Scientist: Which surface of YbaB, a conserved DNA-binding protein from Streptosporangiaceae, does this antibody Fv cover?

Target: MRHNDAFDTGPGDIGKLVGDIHNWVDAMATTLRELEEQTLTGYDESGRVTAKVSGSGRLLKVTVAPQAMRDLDHVEVAEAVRQAIEAARIAMAEELTTAMNALTHGMPQPDPNHDPFAAYFNDILRGG

Starting Fv: VH: QVQLQQSGPELVRPGASVKMSCKASGYTFTDFFMHWVKQRPGQALEWIGMIYPASGRFTLNQKFRGKATLNVDKSSNTAYMQLSSLTSEDSAVYYCARFVLILHYWGQGTTLTVSS VL: DIQMTQSPASLSASVGETVTITCRASENIDKMLTWYQQKQGKSPQLLVYNADKLAEGVPSRFSGSGSGTQFSLKINSLQPEDFGGYFCQHYKSSPRTFGGGTKLEVK

Structure prediction before any mutation:
């Protein structure tokens, strides 16, 4: 069974658009996987307490600077730790949101003045 | 086309403050972080921080805490960075940048000279 | 903070030669490393992301490799337009940090 020109001649502009979409999807998959592996950092208001979380939100590390131990009592240090953890988790959520926005708003789009299917349809119309 | 247009060069005295701008076009400004980077001759580039325009929340490199403040004006699609208590160590080219997937865009840079 | 150590700081080569630039991270960054090219007086341009993936429009004579703490950028068969500055950046965690840069000059 012989295929029509639509299947045998390959679409020039369609092929480029599909290729661009493939590259975008591959880069997106890479980015989403990297978010899972990133270490996200948050600080308390004073900047003396640091929290690191994984891309899944698990607390990995808390660091308290020596001057925080001198300048703050135990209640204030505990609140600084809470603030640092909250900041790290918010940063994680914002990174995920940015990646999702790229999915919906950064995908390659066809030129509105250029029909990516024009070469394909022209081949069909010539009976080629 | 995505463009990041930064404000012009600045010449300031030590101890002063400066505010530089980065106007974004060609994309939805509130959807993506804006990053700031410092480049001094003969030294490695330094990441200053990033701001999420939708929320106005920013994260700084600890080294720049108390030095830099990041803001946005959503109505004008413009990010701002203020540097305070300027010293000669702050003399550099400053870039804004958007890092999204395989599409990385940098502004043209703003040169800051702090001179007595 | 994760420190990036880049070498060499300066490199002289002729058109047609093959050169390699390296970056070492002070701790594991998986493959979360980018390479940039920066021509004199210009903004950086992305060459490589995820350690070994070429950015759109970058010639195939460029290649990145590595994972963990050791990374390389290789430029085969240098062309006149390849001379300029090169640097790496990690994006594993905050703060992002950069290598010290390499100036690639014509011999």
């Amino acid at each position: 069974m012989r295929h029509n020109d639509a299947f045998d001649t390959g679409p020039g502009d369609i092929g480029k658009l599909v290729g661009d979409i493939h590259n975008w999807v591959d880069a997106m998959a890479t980015t989403l996987r990297e978010l899972e592996e990133q270490t996200l950092t948050g600080y308390d208001e004073s900047g003396r307490v640091t929290a690191k979380v994984s891309g899944s939100g698990r607390l990995l590390k808390v660091t308290v600077a020596p001057q925080a131990m001198r300048d703050l009592d135990h209640v204030e240090v505990a609140e600084a730790v809470r603030q640092a953890i909250e900041a790290a988790r918010i940063a994680m959520a914002e990174e995920l949101t940015t990646a999702m926005n790229a999915l919906t708003h950064g995908m390659p789009q066809p030129d509105p003045n250029h029909d990516p299917f024009a070469a394909y349809f022209n081949d069909i119309l010539r009976g080629g | 086309q995505v463009q990041l247009q930064q404000s012009g060069p600045e010449l300031v005295r030590p101890g002063a403050s400066v505010k530089m701008s980065c106007k974004a076009s060609g994309y939805t400004f509130t959807d993506f972080f804006m990053h700031w980077v410092k480049q001094r001759p003969g030294q490695a580039l330094e990441w200053i921080g990033m701001i999420y325009p939708a929320s106005g929340r920013f994260t700084l490199n600890q080294k720049f805490r108390g030095k830099a403040t990041l803001n946005v004006d959503k109505s004008s699609n413009t990010a701002y960075m203020q540097l305070s208590s300027l010293t000669s160590e702050d003399s550099a080219v400053y870039y804004c940048a958007r890092f999204v997937l395989i599409l990385h865009y940098w502004g043209q840079g703003t040169t800051l000279t702090v001179s007595s | 903070d994760i420190q990036m150590t880049q070498s060499p700081a300066s490199l002289s080569a002729s058109v047609g030669e093959t050169v390699t630039i390296t970056c070492r991270a002070s701790e594991n960054i998986d493959k979360m490393l980018t390479w940039y090219q920066q021509k004199q007086g210009k903004s950086p341009q992305l060459l490589v992301y995820n350690a070994d993936k070429l950015a759109e429009g970058v010639p195939s004579r460029f290649s990145g490799s590595g994972s963990g703490t050791q990374f390389s950028l290789k430029i085969n068969s240098l062309q006149p337009e390849d001379f300029g500055g090169y640097f790496c950046q990690h994006y594993k965690s905050s703060p992002r940090t950069f290598g010290g840069g390499t100036k690639l000059e014509v011999k």

Colleague: Mainly two helical stretches and a neighboring strand and loop. Numbering each chain sequentially, the light chain meets target Glu34, Glu37 and Thr39, while the heavy chain covers target Ile90 to His105 and also reaches Ala27, Thr31 and the loop around Gly47. All the complexes are computer models, so structures and binding outcomes alike are predicted rather than measured.

Scientist: Call the best design so far the template. Heavy-chain F32Y with light-chain D30E: keep or toss, binding-wise?

Colleague: Either. Predicted binding is about the same, so the template stays. Like the phenylalanine, tyrosine rests against target Thr98, Asn101 and Ala102, and it adds a hydrogen bond to the Asn101 backbone. Light-chain Glu30 still puts a negative charge beside target Glu37.

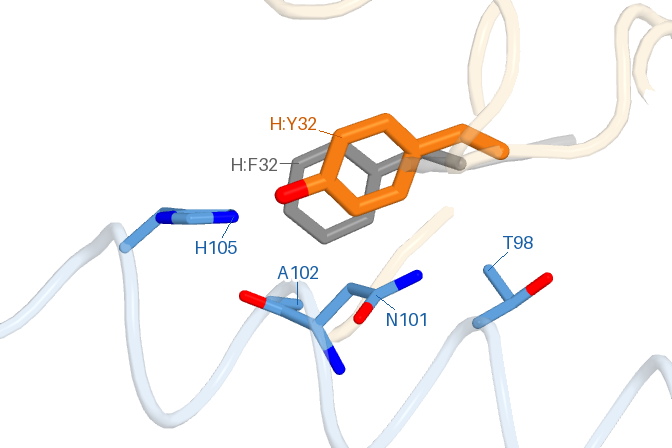
Heavy-chain F32Y near target Thr98, Asn101, Ala102 and His105, with the old side chain gray, the new one orange and target residues blue. These views use one predicted model apiece and draw its polar contacts as dashes; the text follows the consensus of the predictions, so the two can differ.

Scientist: Rate light-chain Y49S/K53H: helps, hurts, or neutral?

Colleague: Hurts, by prediction. Light-chain Tyr49 grazes target Ala27 and Thr30, and light-chain Lys53 leans on that threonine. Neither replacement holds a contact, perhaps because both are shorter.

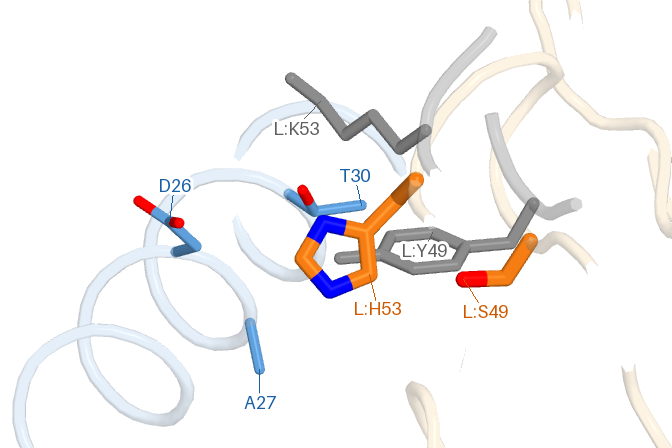
Light-chain Y49S/K53H beside target Asp26, Ala27 and Thr30.

Scientist: How does heavy-chain D31H/Y52K stack up against the template?

Colleague: Far behind it in predicted binding. Heavy-chain Asp31 hydrogen-bonds to target Asn101 and His105, and heavy-chain Tyr52 lies against target Glu94. The mutant cannot be placed reliably, so its contacts offer no explanation.

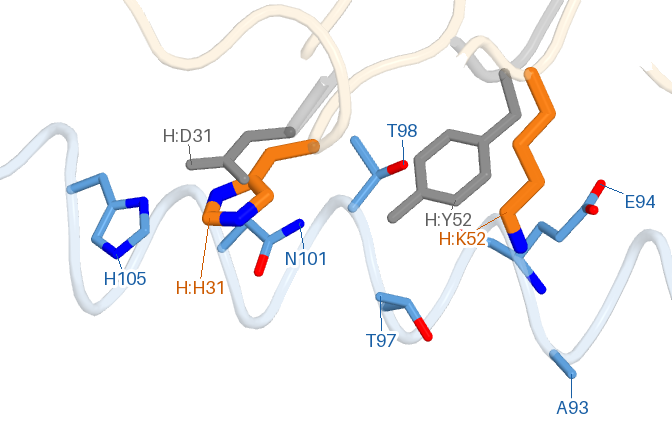
Heavy-chain D31H/Y52K laid onto the template's pose, near target Glu94, Thr98, Asn101 and His105.

Scientist: Heavy-chain L101S with light-chain Y91L: keep or toss?

Colleague: Toss; predicted binding worsens. Serine trades the leucine's packing against target Trp24, Met28, Thr31 and Ala102 for a hydrogen bond to Thr31. Light-chain Leu91 loses the tyrosine's hydrogen bonds to target Glu34 and Gln38. A new salt bridge from light-chain Arg96 to target Glu95 apparently cannot compensate.

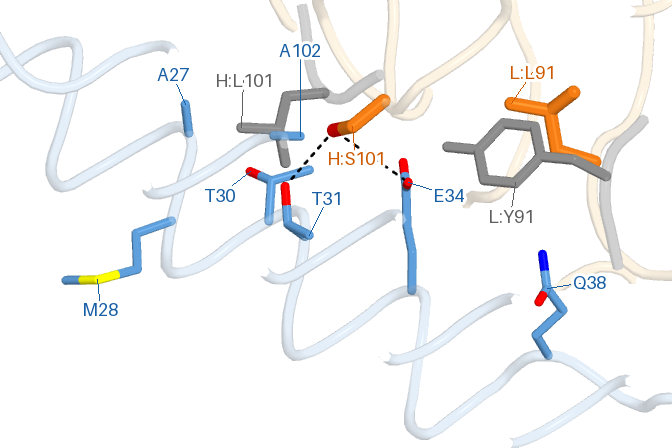
Heavy-chain L101S and light-chain Y91L among target Met28, Thr31, Glu34, Gln38 and Ala102.

Scientist: Rate heavy-chain I102F with light-chain S94K.

Colleague: Helps, in the model, and this becomes the template. Light-chain Ser94 only brushes target Thr39 and Thr41, whereas the long, positive lysine forms a salt bridge with target Glu95. Heavy-chain Phe102 sits on target Ala27, as the isoleucine does. The charge pair is a plausible cause, though neither mutation appears alone.

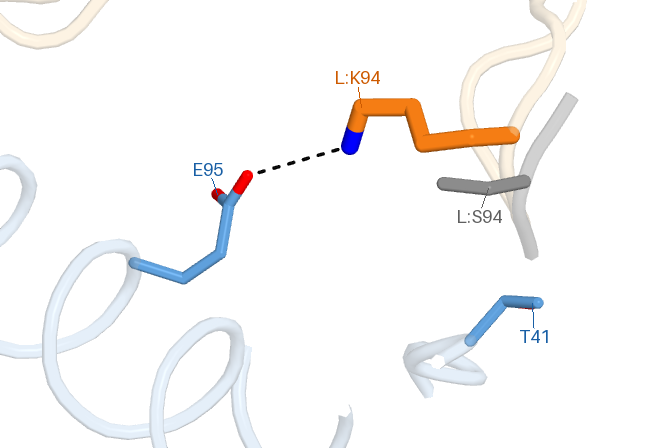
Light-chain S94K with target Thr41 and Glu95.

Scientist: How does light-chain Y91T/K92H compare with that template?

Colleague: Far behind it, as computed. Threonine gives up the tyrosine's packing and hydrogen bond with target Glu34. Histidine loses the lysine's hydrogen bonds to the target backbone at Glu37 and Thr39. Light-chain Asn50 also lets go of target Glu34, suggesting the whole patch loosens.

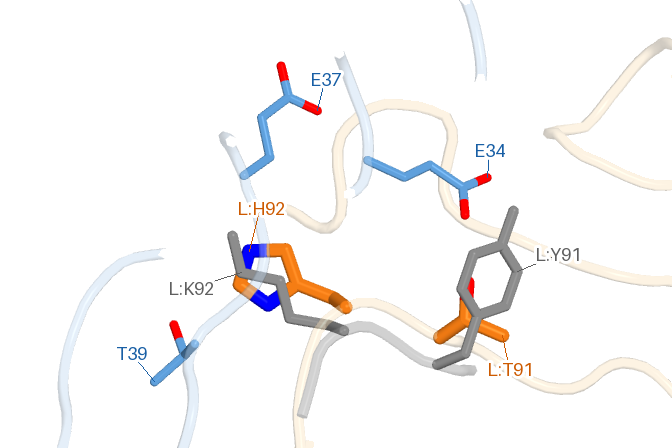
Light-chain Y91T/K92H facing target Glu34, Glu37 and Thr39.

Scientist: Heavy-chain L101K with light-chain M32K: keep or toss?

Colleague: Toss; predicted binding worsens sharply. In this template the leucine touches target Ala27, and the methionine lies across target Glu34, Glu37 and Gln38. Burying a charge at the leucine's site may be costly, but without a dependable mutant structure that is conjecture.

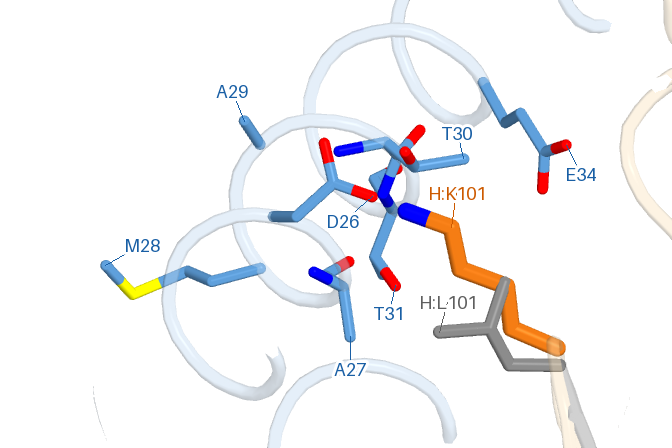
Heavy-chain L101K laid onto the template's pose, near target Ala27, Thr30, Thr31 and Glu34.

Scientist: Does heavy-chain Y52M/L101V help, hurt, or do neither?

Colleague: It hurts predicted binding. Methionine keeps the tyrosine's contact with target Glu94 but misses Thr98, and valine touches target Thr31 instead of Ala27. The smaller side chains may fill their sites less well.

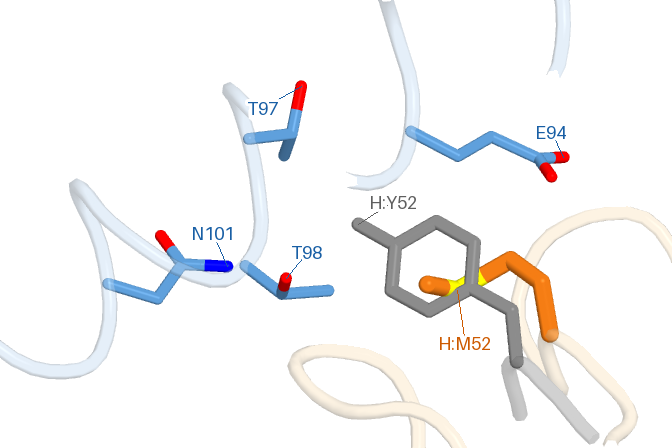
Heavy-chain Y52M beside target Glu94, Thr97, Thr98 and Asn101.

Scientist: Where does heavy-chain L103F with light-chain D30N stand against the template?

Colleague: Ahead of it in predicted binding, so both carry forward. Neutral asparagine hydrogen-bonds to target Glu37, where aspartate sets like charges side by side. Heavy-chain Phe103 reaches target Gly128, while the leucine has no lasting contact. Relief of repulsion probably contributes, but this pair cannot separate the effects.

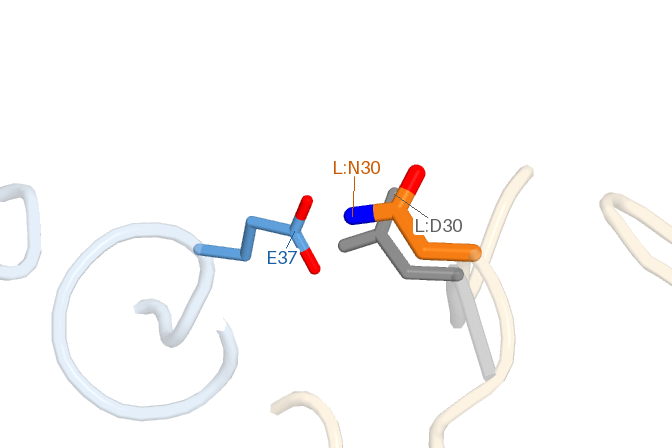
Light-chain D30N next to target Glu37.

Scientist: Heavy-chain D31N with light-chain N50F: keep or toss?

Colleague: Toss; modeled binding weakens. Heavy-chain Asn31 holds target Asn101 but loses the aspartate's hydrogen bond to His105. Light-chain Phe50 spreads over target Thr30, Arg33 and Glu34, yet cannot hydrogen-bond to Glu34 as asparagine does. Extra packing seems a poor exchange for those polar bonds.

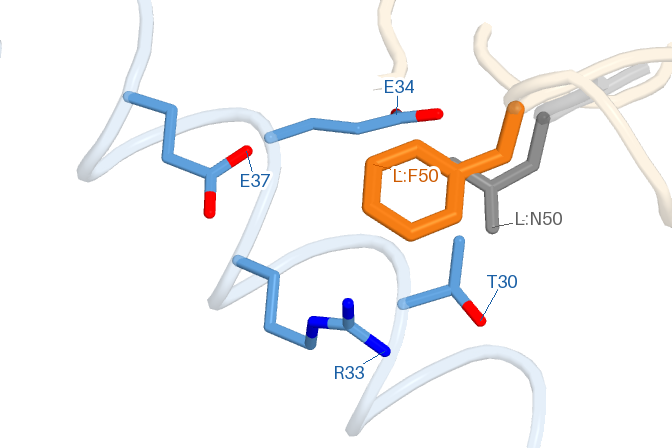
Light-chain N50F with target Thr30, Arg33, Glu34 and Glu37.

Scientist: Rate heavy-chain F32Y/F103S.

Colleague: Neutral, by prediction, and the template stands. Tyrosine preserves the contacts with target Asn101, Ala102 and His105. Serine drops the contact with target Gly128, which suggests that contact matters little.

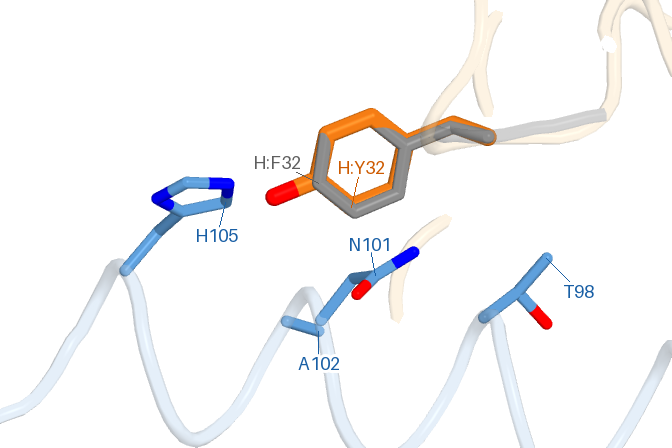
Heavy-chain F32Y against target Thr98, Asn101, Ala102 and His105.

Scientist: How does heavy-chain F32P with light-chain Y91F stack up?

Colleague: Far behind the template in predicted binding. Proline removes a ring that covers target Asn101, Ala102 and His105, and could distort the loop. Phenylalanine lacks the hydroxyl with which tyrosine can bond to target Glu34. The mutant's placement is too uncertain to confirm either idea.

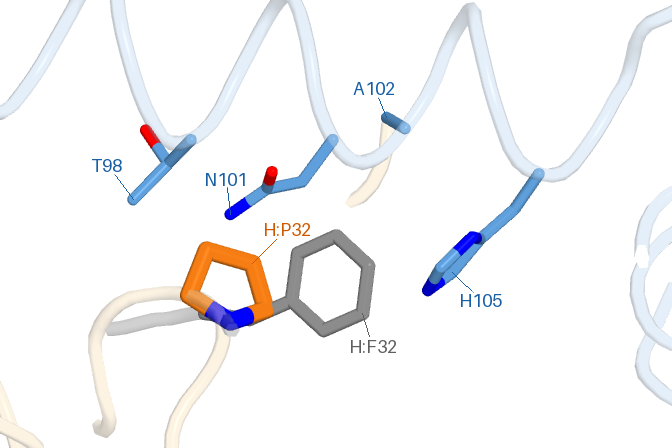
Heavy-chain F32P laid onto the template's pose, near target Asn101, Ala102 and His105.

Scientist: Heavy-chain F103G with light-chain Y91L: keep or toss?

Colleague: Either; computed binding hardly moves, so the template remains. Glycine loses target Gly128, and leucine loses target Glu34, merely skimming Gln38. Light-chain Arg96 again pairs with target Glu95, and heavy-chain Ser55 hydrogen-bonds to target Glu94, possibly offsetting the losses. Light-chain Tyr91 therefore looks replaceable in this setting.

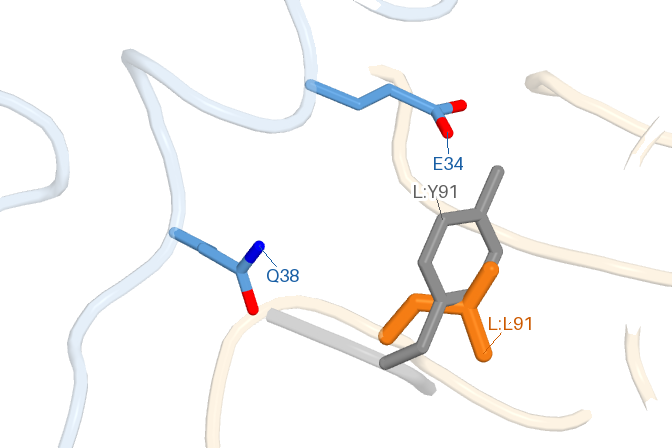
Light-chain Y91L with target Glu34 and Gln38.

Scientist: Heavy-chain R57Y with light-chain S93L: helps, hurts, or neutral?

Colleague: Hurts badly, the model predicts. The arginine forms a salt bridge with target Glu94, lies along Ile90 and hydrogen-bonds to the Ala87 backbone, while the serine touches target Thr39. Tyrosine cannot supply that charge, but no trustworthy structure emerges to show what fails.

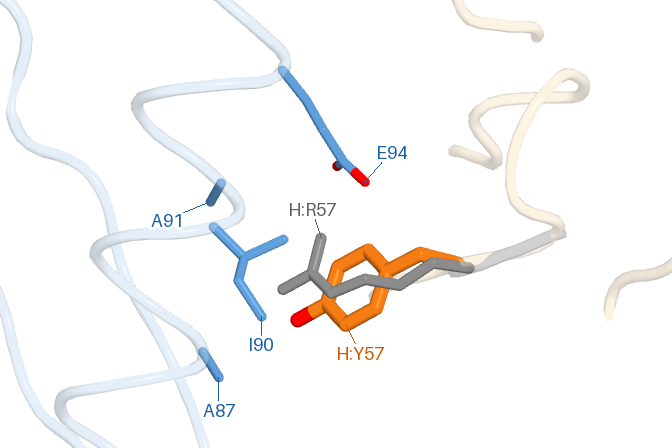
Heavy-chain R57Y laid onto the template's pose, near target Ala87, Ile90, Ala91 and Glu94.

Scientist: How does heavy-chain Y52T/S55W fare against the template?

Colleague: Far behind it, as predicted. Both new residues touch target Glu94, but the tyrosine's contact with Thr98 disappears. The antibody shifts, and heavy-chain Leu101 leaves target Ala102 and Leu103. Moving bulk along this loop may spoil its fit against the helix.

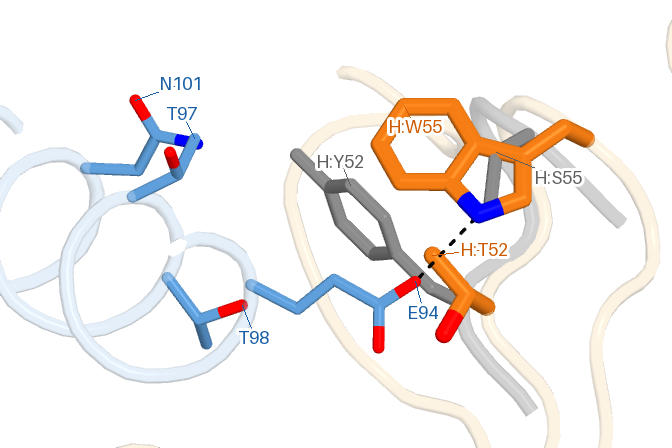
Heavy-chain Y52T/S55W beside target Glu94, Thr97, Thr98 and Asn101.

Scientist: Heavy-chain F33L/R57Y: keep or toss?

Colleague: Toss; expected binding is much worse. Leucine retains the phenylalanine's contacts with target Glu94, Glu95 and Thr98, adding a backbone hydrogen bond to Thr98. Tyrosine rests on target Ala87 and Ile90 but loses the arginine's hydrogen bond and salt bridge. Both mutants carrying R57Y fall far behind, which implicates that mutation without isolating it.

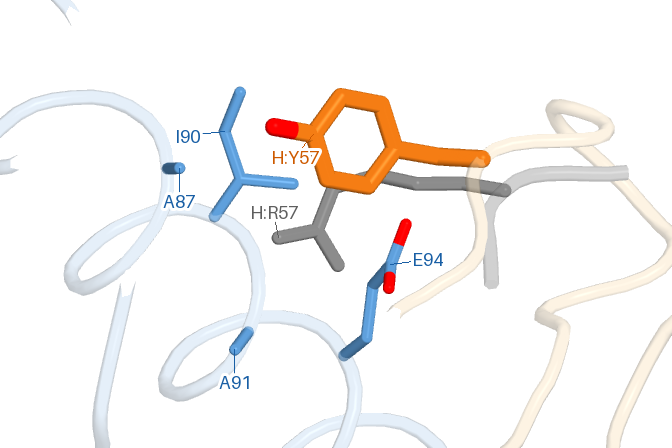
Heavy-chain R57Y with target Ala87, Ile90, Ala91 and Glu94.

Scientist: Rate heavy-chain Y52R/F102Y.

Colleague: Hurts greatly, by prediction. Arginine loses the old contacts with target Glu94 and Thr98, the new tyrosine loses target Ala27, and the antibody changes position. An acidic neighbor apparently does not guarantee that a positive side chain fits.

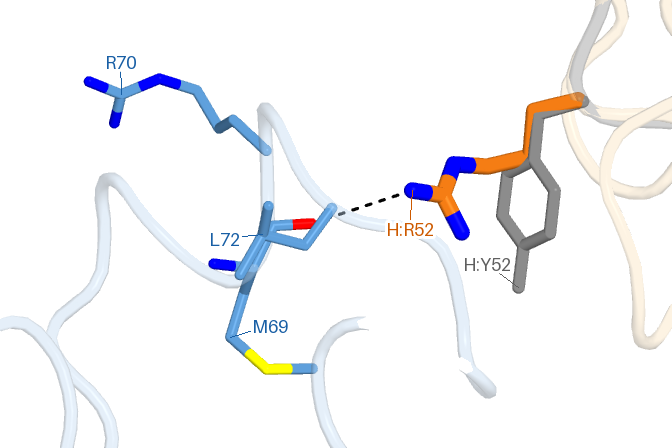
Heavy-chain Y52R with the template laid onto the mutant's pose, near target Met69, Arg70 and Leu72.

Scientist: Which design is best overall?

Colleague: The one with heavy-chain I102F/L103F and light-chain D30N/S94K. It is predicted to bind better than the starting Fv, with moderate confidence in its modeled interface.

Its sequence: VH: QVQLQQSGPELVRPGASVKMSCKASGYTFTDFFMHWVKQRPGQALEWIGMIYPASGRFTLNQKFRGKATLNVDKSSNTAYMQLSSLTSEDSAVYYCARFVLFFHYWGQGTTLTVSS VL: DIQMTQSPASLSASVGETVTITCRASENINKMLTWYQQKQGKSPQLLVYNADKLAEGVPSRFSGSGSGTQFSLKINSLQPEDFGGYFCQHYKSKPRTFGGGTKLEVK

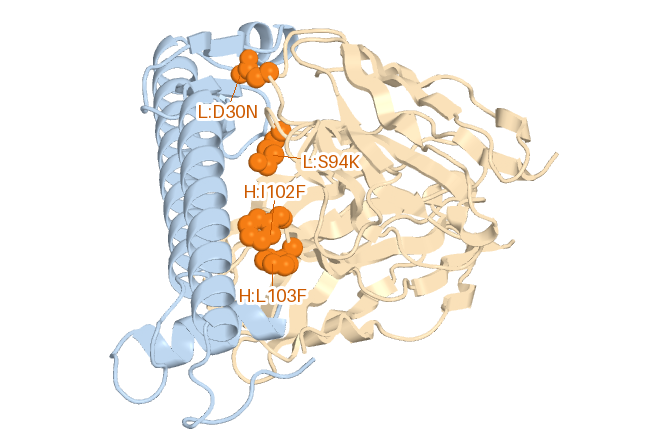
The whole final complex, with the target pale blue, the antibody pale orange and side chains that differ from the start as orange spheres.

Scientist: So what does this target want from a binder?

Colleague: The predictions favor partners suited to its glutamates. On the light chain, that means lysine at 94 for target Glu95, neutral asparagine at 30 for target Glu37, and a hydrogen-bonding asparagine at 50 for target Glu34. On the heavy chain, it means arginine at 57 for target Glu94.

They also favor keeping the packing against the helices, with heavy-chain aromatics at 32, 33 and 52, leucine at 101 and a nonpolar side chain at 102, along with the backbone bond from light-chain Lys92 to target Thr39. Heavy-chain 103 looks permissive. Light-chain 91 is safest as tyrosine, though leucine is tolerated in one pairing.

They disfavor an acid beside target Glu37, smaller or positive side chains at heavy-chain 52 and 101, and trading polar bonds for aromatic bulk. Because the mutations all come in pairs, each single-position preference remains an inference.